# Reviewing a minibinder against a bacterial DUF126 domain

This site on a bacterial DUF126 domain-containing protein poses a mixed chemical problem. A binder must cover hydrophobic helical surface and a glycine-rich stretch with exposed backbone, while accommodating acidic side chains nearby.

Target sequence: MLMKASVLNPGSVSGQLLVLDEPLSFWGGYDPLTGTIIDQQHPQVGLKVTGKVLVMPGTRGSSGTPGVLGESLRLGTGPIGLILGKPDVNVMAAALVVSELYDLPVPVLVLDKAGYAHLHNGQMVRLESNGEVLIQR

Starting binder, 78 residues: DEEKEIKKKALKAFIEYLENMDEESKEKLAKNFKDFGLVERFIFKAKESGQPLYVKDKYDAEFIDNFIKYLKFRLEEL

Predicted complex (target, then binder):
């Protein structure tokens, strides 16, 4: 299945989806050194996002997100790409900052409600800089 | 090309977001960047690109304003 997303930061990756049930707070709810969800109130606490295409409705964070997520992306403990249910400037900031300062393009895409609903845990996807999302299996 | 135009659009949107931040929000973002070493990396990249921006020992809203200038320079390079 091929879909077209809005692009907050360009990049091309292939990987496995990790679909979060709830927004994640990167500040305080996520460990950038291990890529682990540590928020005890999050239904997926303990999961590692490392190397996944992370799918979530958005974040609960604000100005704390760019540094934490950015550090995780730089260290290689973070996701290789992100798909959001709505625009999130803090996630965009993290990915763009890392892209500009470390030459590490991490795609950040936004799907509308209909497109977002097609994403399920464990699916393999391809993300392209032009916003194409190919669900492979 | 298409990827270059998408990158320009992303930079423009990010610059606009930063420009619309109030002083307190800029200070919080700058502190966040400092806590994770991103300010030092920015100073290095700005100097490497021939755009050495003065940044005091304190990283505050002035840092974000200088970062905006760097991003605008990068946008013009694209």
């Amino acid at each position: 299945m091929l879909m077209k997303a809005s692009v907050l930061n360009p990049g091309s990756v292939s990987g496995q989806l990790l679909v979060l049930d709830e927004p994640l707070s990167f500040w305080g709810g996520y460990d950038p050194l291990t890529g682990t969800i540590i928020d005890q109130q999050h239904p997926q606490v303990g999961l590692k996002v490392t190397g996944k295409v992370l799918v979530m409705p958005g974040t609960r964070g604000s100005s704390g997100t760019p540094g934490v997520l950015g550090e995780s992306l730089r260290l290689g403990t973070g996701p290789i790409g992100l798909i959001l249910g709505k625009p999130d400037v803090n996630v965009m900031a993290a990915a763009l900052v890392v892209s500009e300062l470390y030459d590490l393009p991490v795609p950040v895409l936004v799907l509308d409600k209909a497109g977002y609903a097609h994403l399920h845990n464990g699916q393999m996807v391809r993300l392209e800089s032009n916003g194409e999302v190919l669900i492979q299996r | 090309d298409e990827e270059k135009e998408i990158k320009k659009k992303a930079l423009k949107a990010f610059i606009e977001y930063l420009e619309n931040m109030d002083e307190e929000s800029k200070e919080k973002l700058a502190k966040n960047f400092k806590d994770f070493g991103l300010v030092e990396r920015f100073i290095f990249k700005a100097k490497e690109s021939g755009q050495p921006l003065y940044v005091k020992d304190k990283y505050d809203a002035e840092f974000i304003d200088n970062f905006i200038k760097y991003l605008k320079f990068r946008l013009e390079e694209l």

All structures and binding effects here were computed, and none was tested experimentally. Each variant was compared with the parent sequence, the best design up to that point. Mutated positions and numbered helices belong to the binder, and the residues they contacted belong to the target.

## 1. F36L/Y70D

Phe36, in helix 2, lay against target Trp27, Gly67, Val68 and Glu71, while Tyr70 in helix 4 only grazed Glu100. According to the prediction, F36L/Y70D made the binder much worse at holding the target. Leu36 kept only Gly67 and Val68, and Asp70 made no lasting contact. Reduced coverage or added negative charge could have been responsible, and both mutations were dropped.

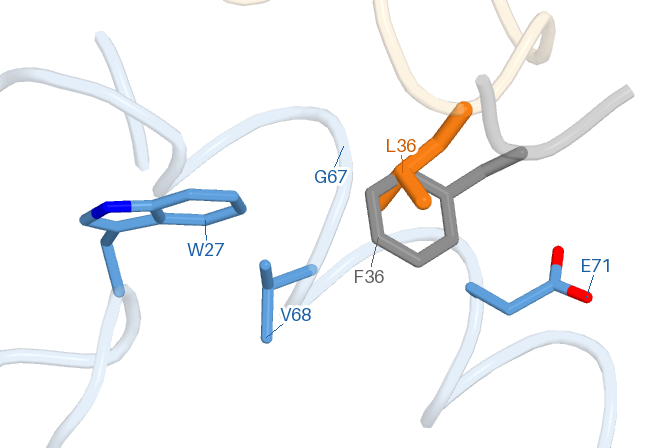
F36L beside target Trp27, Gly67, Val68 and Glu71, with the old side chain gray, the new one orange and target residues blue. In every panel, a dashed line is a polar contact in that particular model; the discussion ignores those that don't recur across predictions.

## 2. K69E

Lys69, in helix 4, had no consistent partner on the target. The K69E change was predicted to hurt binding and was not kept. Glu69 had no partner either, so the contacts did not explain the result.

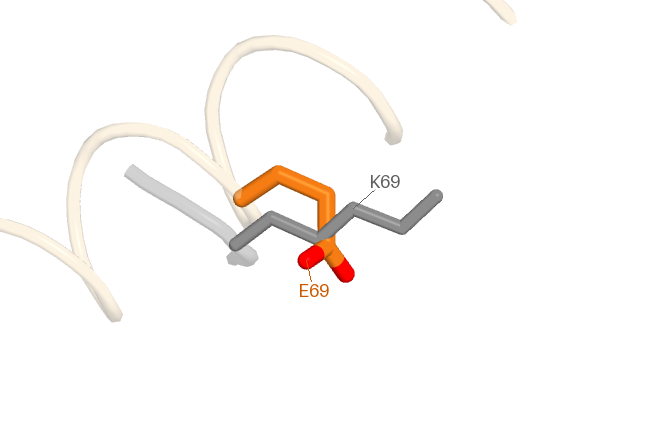
K69E, with no target residue close enough to be drawn.

## 3. I6N

Ile6, in helix 1, touched target Val7, Pro10 and Asn130. Once I6N was introduced, the design became a tighter binder in the model, and the new parent sequence. Asn6 kept Val7 and Pro10 and hydrogen-bonded to the Ser129 backbone, suggesting that an amide suited this partly polar edge.

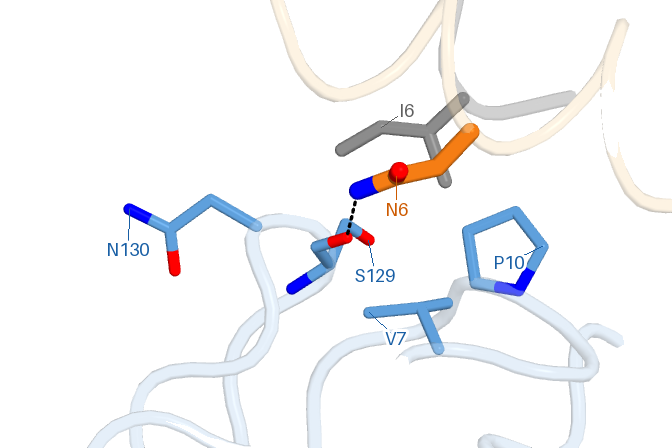
I6N beside target Val7, Pro10, Ser129 and Asn130.

## 4. N6T/N32L

Asn6 bonded to the target's Ser129 backbone, while Asn32 in helix 2 touched Gly64 and bonded to the Gly67 backbone. If tested, N6T/N32L would be expected to fall far behind the parent sequence, so it was set aside. Thr6 touched only Val7, and Leu32 met Trp27 and Gly64. Both backbone hydrogen bonds disappeared, a plausible cost that could not be divided between the mutations.

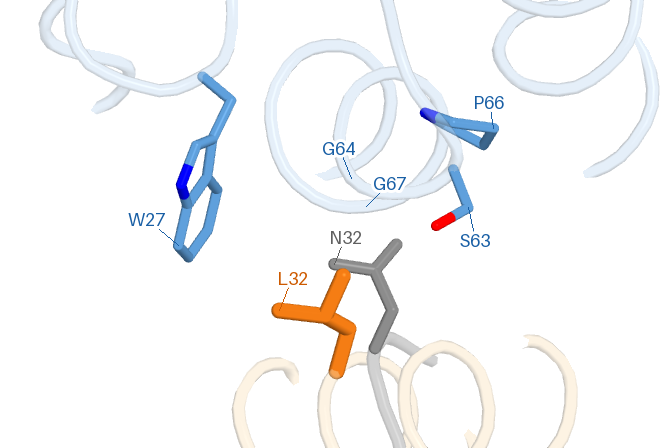
N32L beside target Trp27, Ser63, Gly64, Pro66 and Gly67.

## 5. N32Q/L38Y

Asn32 sat at the target's Gly64 and Gly67, and Leu38 in helix 3 touched Tyr102. The computed effect of N32Q/L38Y on binding was favorable, and both were carried forward. The longer Gln32 hydrogen-bonded to the backbones of Ser63 and Gly67. Tyr38 spread across Gly70, Val97 and Tyr102 and bonded to the Gly67 and Glu71 backbones. Greater reach at either position may have helped.

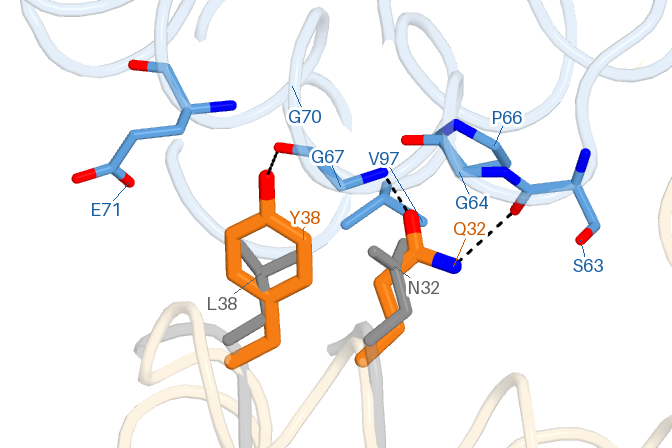
N32Q/L38Y beside target Ser63, Gly64, Gly67, Gly70, Glu71 and Val97.

## 6. A10H/R41T

Ala10, in helix 1, rested on target Leu96. Arg41, in helix 3, lay along Leu101 and Tyr102 and bonded to the Leu101 backbone. With A10H/R41T, predicted recognition of the target deteriorated sharply, and the pair was discarded. The binder could not be placed reliably, leaving no new contacts to interpret. Histidine may have crowded the interface, or threonine may have been too short to replace arginine.

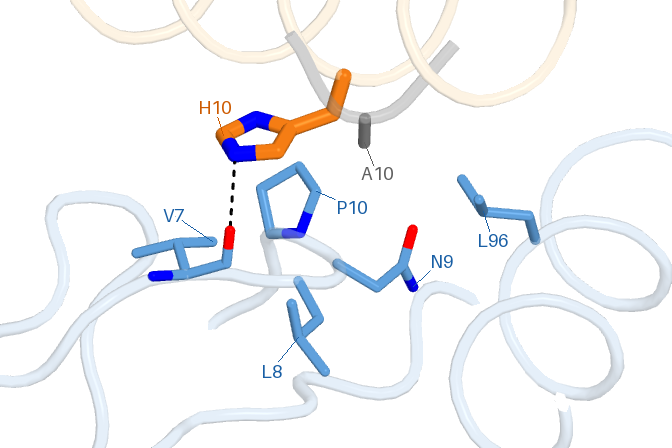
A10H beside target Val7, Leu8, Asn9, Pro10 and Leu96.

## 7. E2V/K7Y

In helix 1, Glu2 formed a salt bridge with target Lys4 and touched Asn130. Lys7 touched Pro10, hydrogen-bonded to Ser99 and paired with Glu100. According to the prediction, E2V/K7Y made the binder better at holding the target, and both joined the parent sequence. Val2 kept only Asn130, whereas Tyr7 covered Pro10, Leu96, Ser99 and Glu100 and hydrogen-bonded to Glu100. The ring's broader coverage may have outweighed the lost salt bridges, although neither mutation was tried alone.

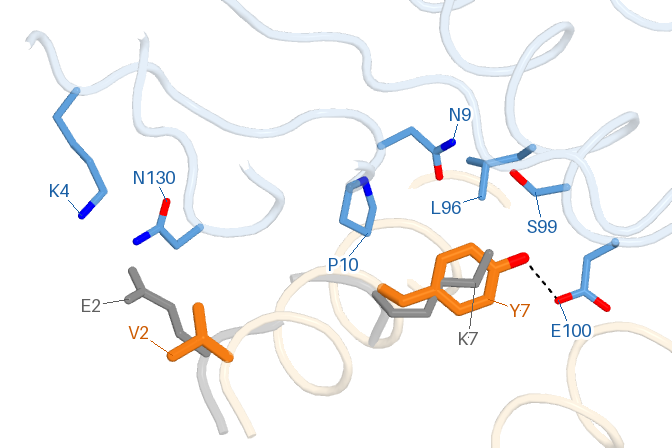
E2V/K7Y beside target Lys4, Pro10, Leu96, Ser99, Glu100 and Asn130.

## 8. E23D/F36Y

In helix 2, Glu23 had no regular target contact, and Phe36 covered target Gly67, Val68 and Glu71. The E23D/F36Y change hurt modeled binding and was not retained. Asp23 remained uninvolved and Tyr36 kept the same partners, but binder Tyr38 lost its bond to Gly67. The added hydroxyl may have disturbed that region, though an effect of Asp23 could not be excluded.

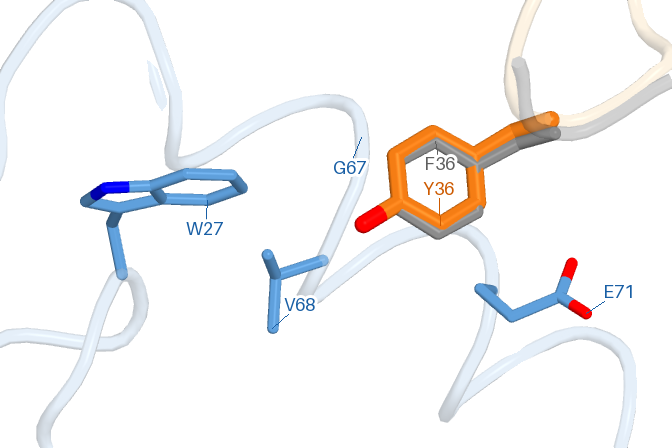
F36Y beside target Trp27, Gly67, Val68 and Glu71.

## 9. Y7K/Y38L

Tyr7 spanned target Pro10, Leu96, Ser99 and Glu100, while Tyr38 covered Gly70, Val97, Leu101 and Tyr102 and made two backbone hydrogen bonds. Once Y7K/Y38L was introduced, the design became a much weaker binder by prediction, so both tyrosines stayed. Lys7 touched Pro10 and regained the Glu100 salt bridge, and Leu38 reached only Leu101 and Tyr102. The salt bridge apparently could not offset the loss of two rings.

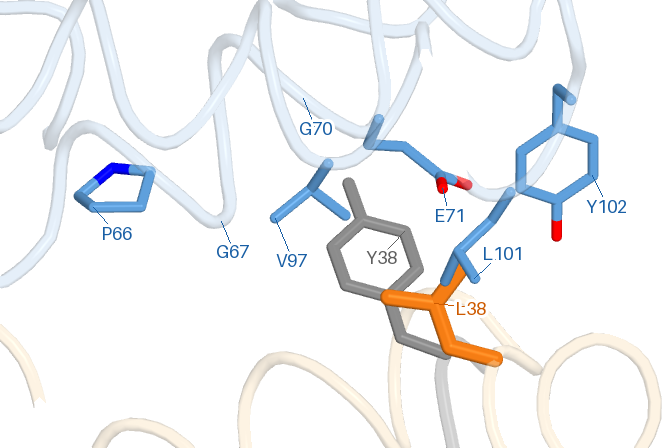
Y38L beside target Gly67, Gly70, Glu71, Val97, Leu101 and Tyr102.

## 10. K45F

Lys45, in helix 3, leaned on target Leu101 and formed a salt bridge with Asp103. In an experiment, K45F would be expected to trail the parent sequence by a wide margin, and it was dropped. Phe45 still touched Leu101 but could not pair with Asp103, and binder Phe42 lost contact with Leu101. Lysine probably fitted because it offered both a greasy stem and a charged tip.

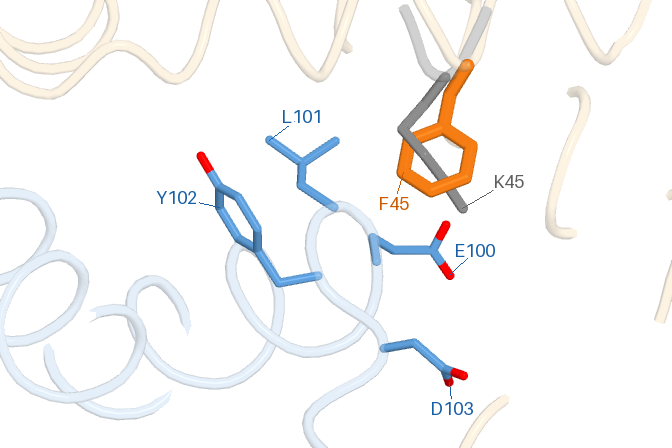
K45F beside target Glu100, Leu101, Tyr102 and Asp103.

## 11. Y7K/F14L

Tyr7 lay between target Pro10 and Glu100, and Phe14, further along helix 1, covered Met92, Ala93, Leu96 and Val97. Y7K/F14L was computed to be unfavorable for binding, leaving the parent sequence unchanged. Lys7 bonded to Ser99 and Glu100 but no longer touched Leu96, and Leu14 fell short of Val97. Thinner coverage of this hydrophobic helix, from either mutation, was a likely cause.

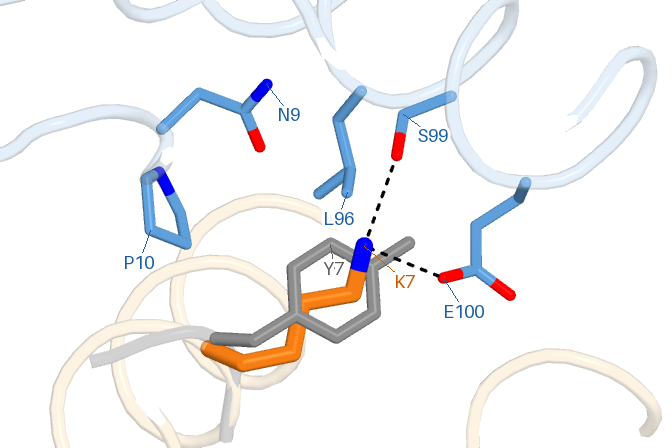
Y7K beside target Asn9, Pro10, Leu96, Ser99 and Glu100.

## 12. F36Y/F42L

Phe36 met target Gly67, Val68 and Glu71, and Phe42 in helix 3 met Leu101. Under F36Y/F42L, recognition of the target was predicted to deteriorate, and neither was kept. Tyr36 lost Val68, while Leu42 retained Leu101. Tyr36 had now appeared in two poorer variants, which cast suspicion on it without isolating it.

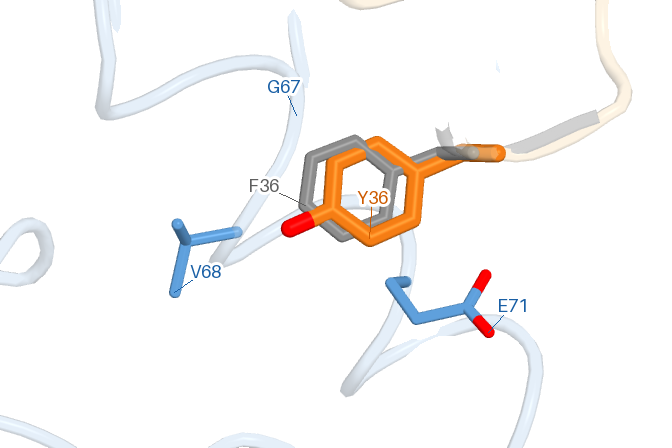
F36Y beside target Gly67, Val68 and Glu71.

## 13. Y38L

Tyr38 linked the target's Gly67 and Glu71 backbones with Gly70, Val97, Leu101 and Tyr102. According to the prediction, Y38L alone made the binder far worse at holding the target, so tyrosine remained. Leu38 touched only Tyr102. This isolated position 38 as important, but left open whether the ring or its hydroxyl mattered more.

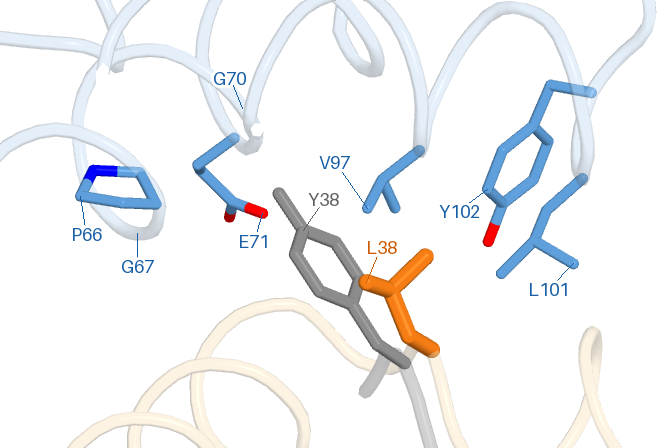
Y38L beside target Gly67, Gly70, Glu71, Val97, Leu101 and Tyr102.

## 14. Y38W

Tyr38 supplied both hydrogen bonds to the target's backbone and contact with Gly70, Val97, Leu101 and Tyr102. The Y38W change helped predicted binding and entered the parent sequence. Trp38 made neither hydrogen bond, but kept those four partners and also lay against Gly67. The progression from leucine through tyrosine to tryptophan suggested that broad aromatic surface mattered most, with the glycines leaving room for it.

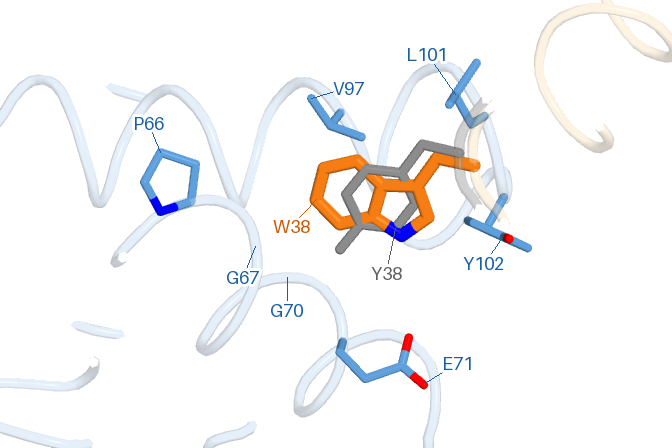
Y38W beside target Gly67, Gly70, Val97, Leu101 and Tyr102.

## 15. Y7K/R41E

Tyr7 covered target Pro10, Leu96, Ser99 and Glu100, while Arg41 touched Leu101 and Tyr102 and bonded to the Leu101 backbone. Once Y7K/R41E was introduced, the modeled design became a much weaker binder and was set aside. Lys7 kept only polar links to Ser99 and Glu100, and Glu41 touched only Tyr102. Losses on both sides of the target's helix probably added up.

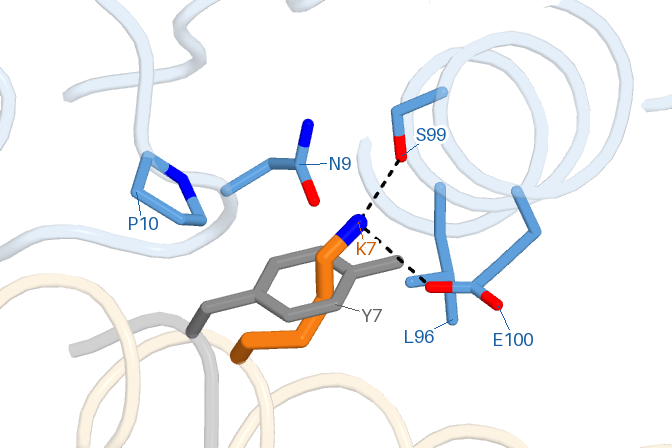
Y7K beside target Asn9, Pro10, Leu96, Ser99 and Glu100.

## 16. R41E

Arg41 lay over target Leu101 and Tyr102, donating a hydrogen bond to the Leu101 backbone. If tested alone, R41E would be expected to finish behind the parent sequence, so arginine stayed. Glu41 kept only Tyr102. It could not donate that bond, and its charge probably suited the vicinity of Asp103 poorly. The steeper decline in variant 15 suggested that Tyr7 made a contribution of its own.

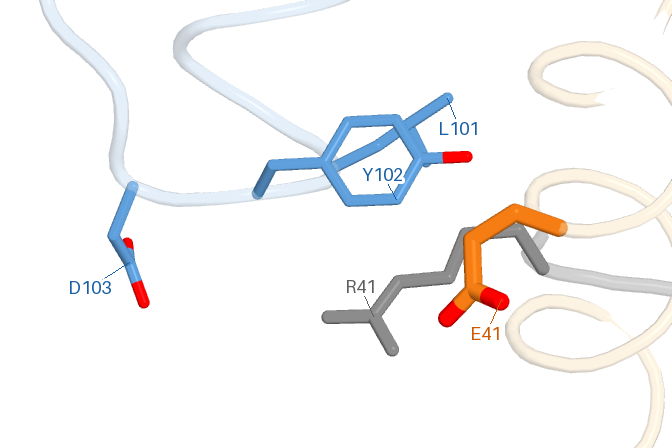
R41E beside target Leu101, Tyr102 and Asp103.

## What the predictions favored

The best design was variant 14, carrying E2V/I6N/K7Y/N32Q/L38W relative to the start. It was predicted to bind far better than the starting design, with a confidently modeled interface.

Final binder: DVEKENYKKALKAFIEYLENMDEESKEKLAKQFKDFGWVERFIFKAKESGQPLYVKDKYDAEFIDNFIKYLKFRLEEL

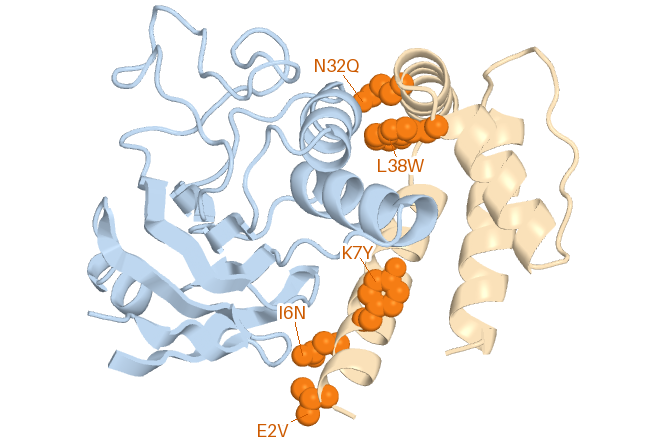
The whole final complex, with the target pale blue, the binder pale orange and side chains that differ from the start as orange spheres.

The predictions favored broad aromatic coverage of the target's helices. The clearest case was binder position 38, where tryptophan spanned Gly67, Gly70, Val97, Leu101 and Tyr102. Tyrosine at 7 and phenylalanine at 14 and 36 also appeared preferable, though these were changed only in combinations, as was the small Ala10 facing target Leu96.

Around this core, the models favored amides that reached the target's backbone: binder Asn6 at Ser129 and, less certainly, Gln32 at Ser63 and Gly67. They also favored long basic side chains at 41 and 45, near target Leu101 and Asp103. They argued against leucine at 38, glutamate at 41, phenylalanine at 45 and, for reasons the contacts did not reveal, glutamate at 69.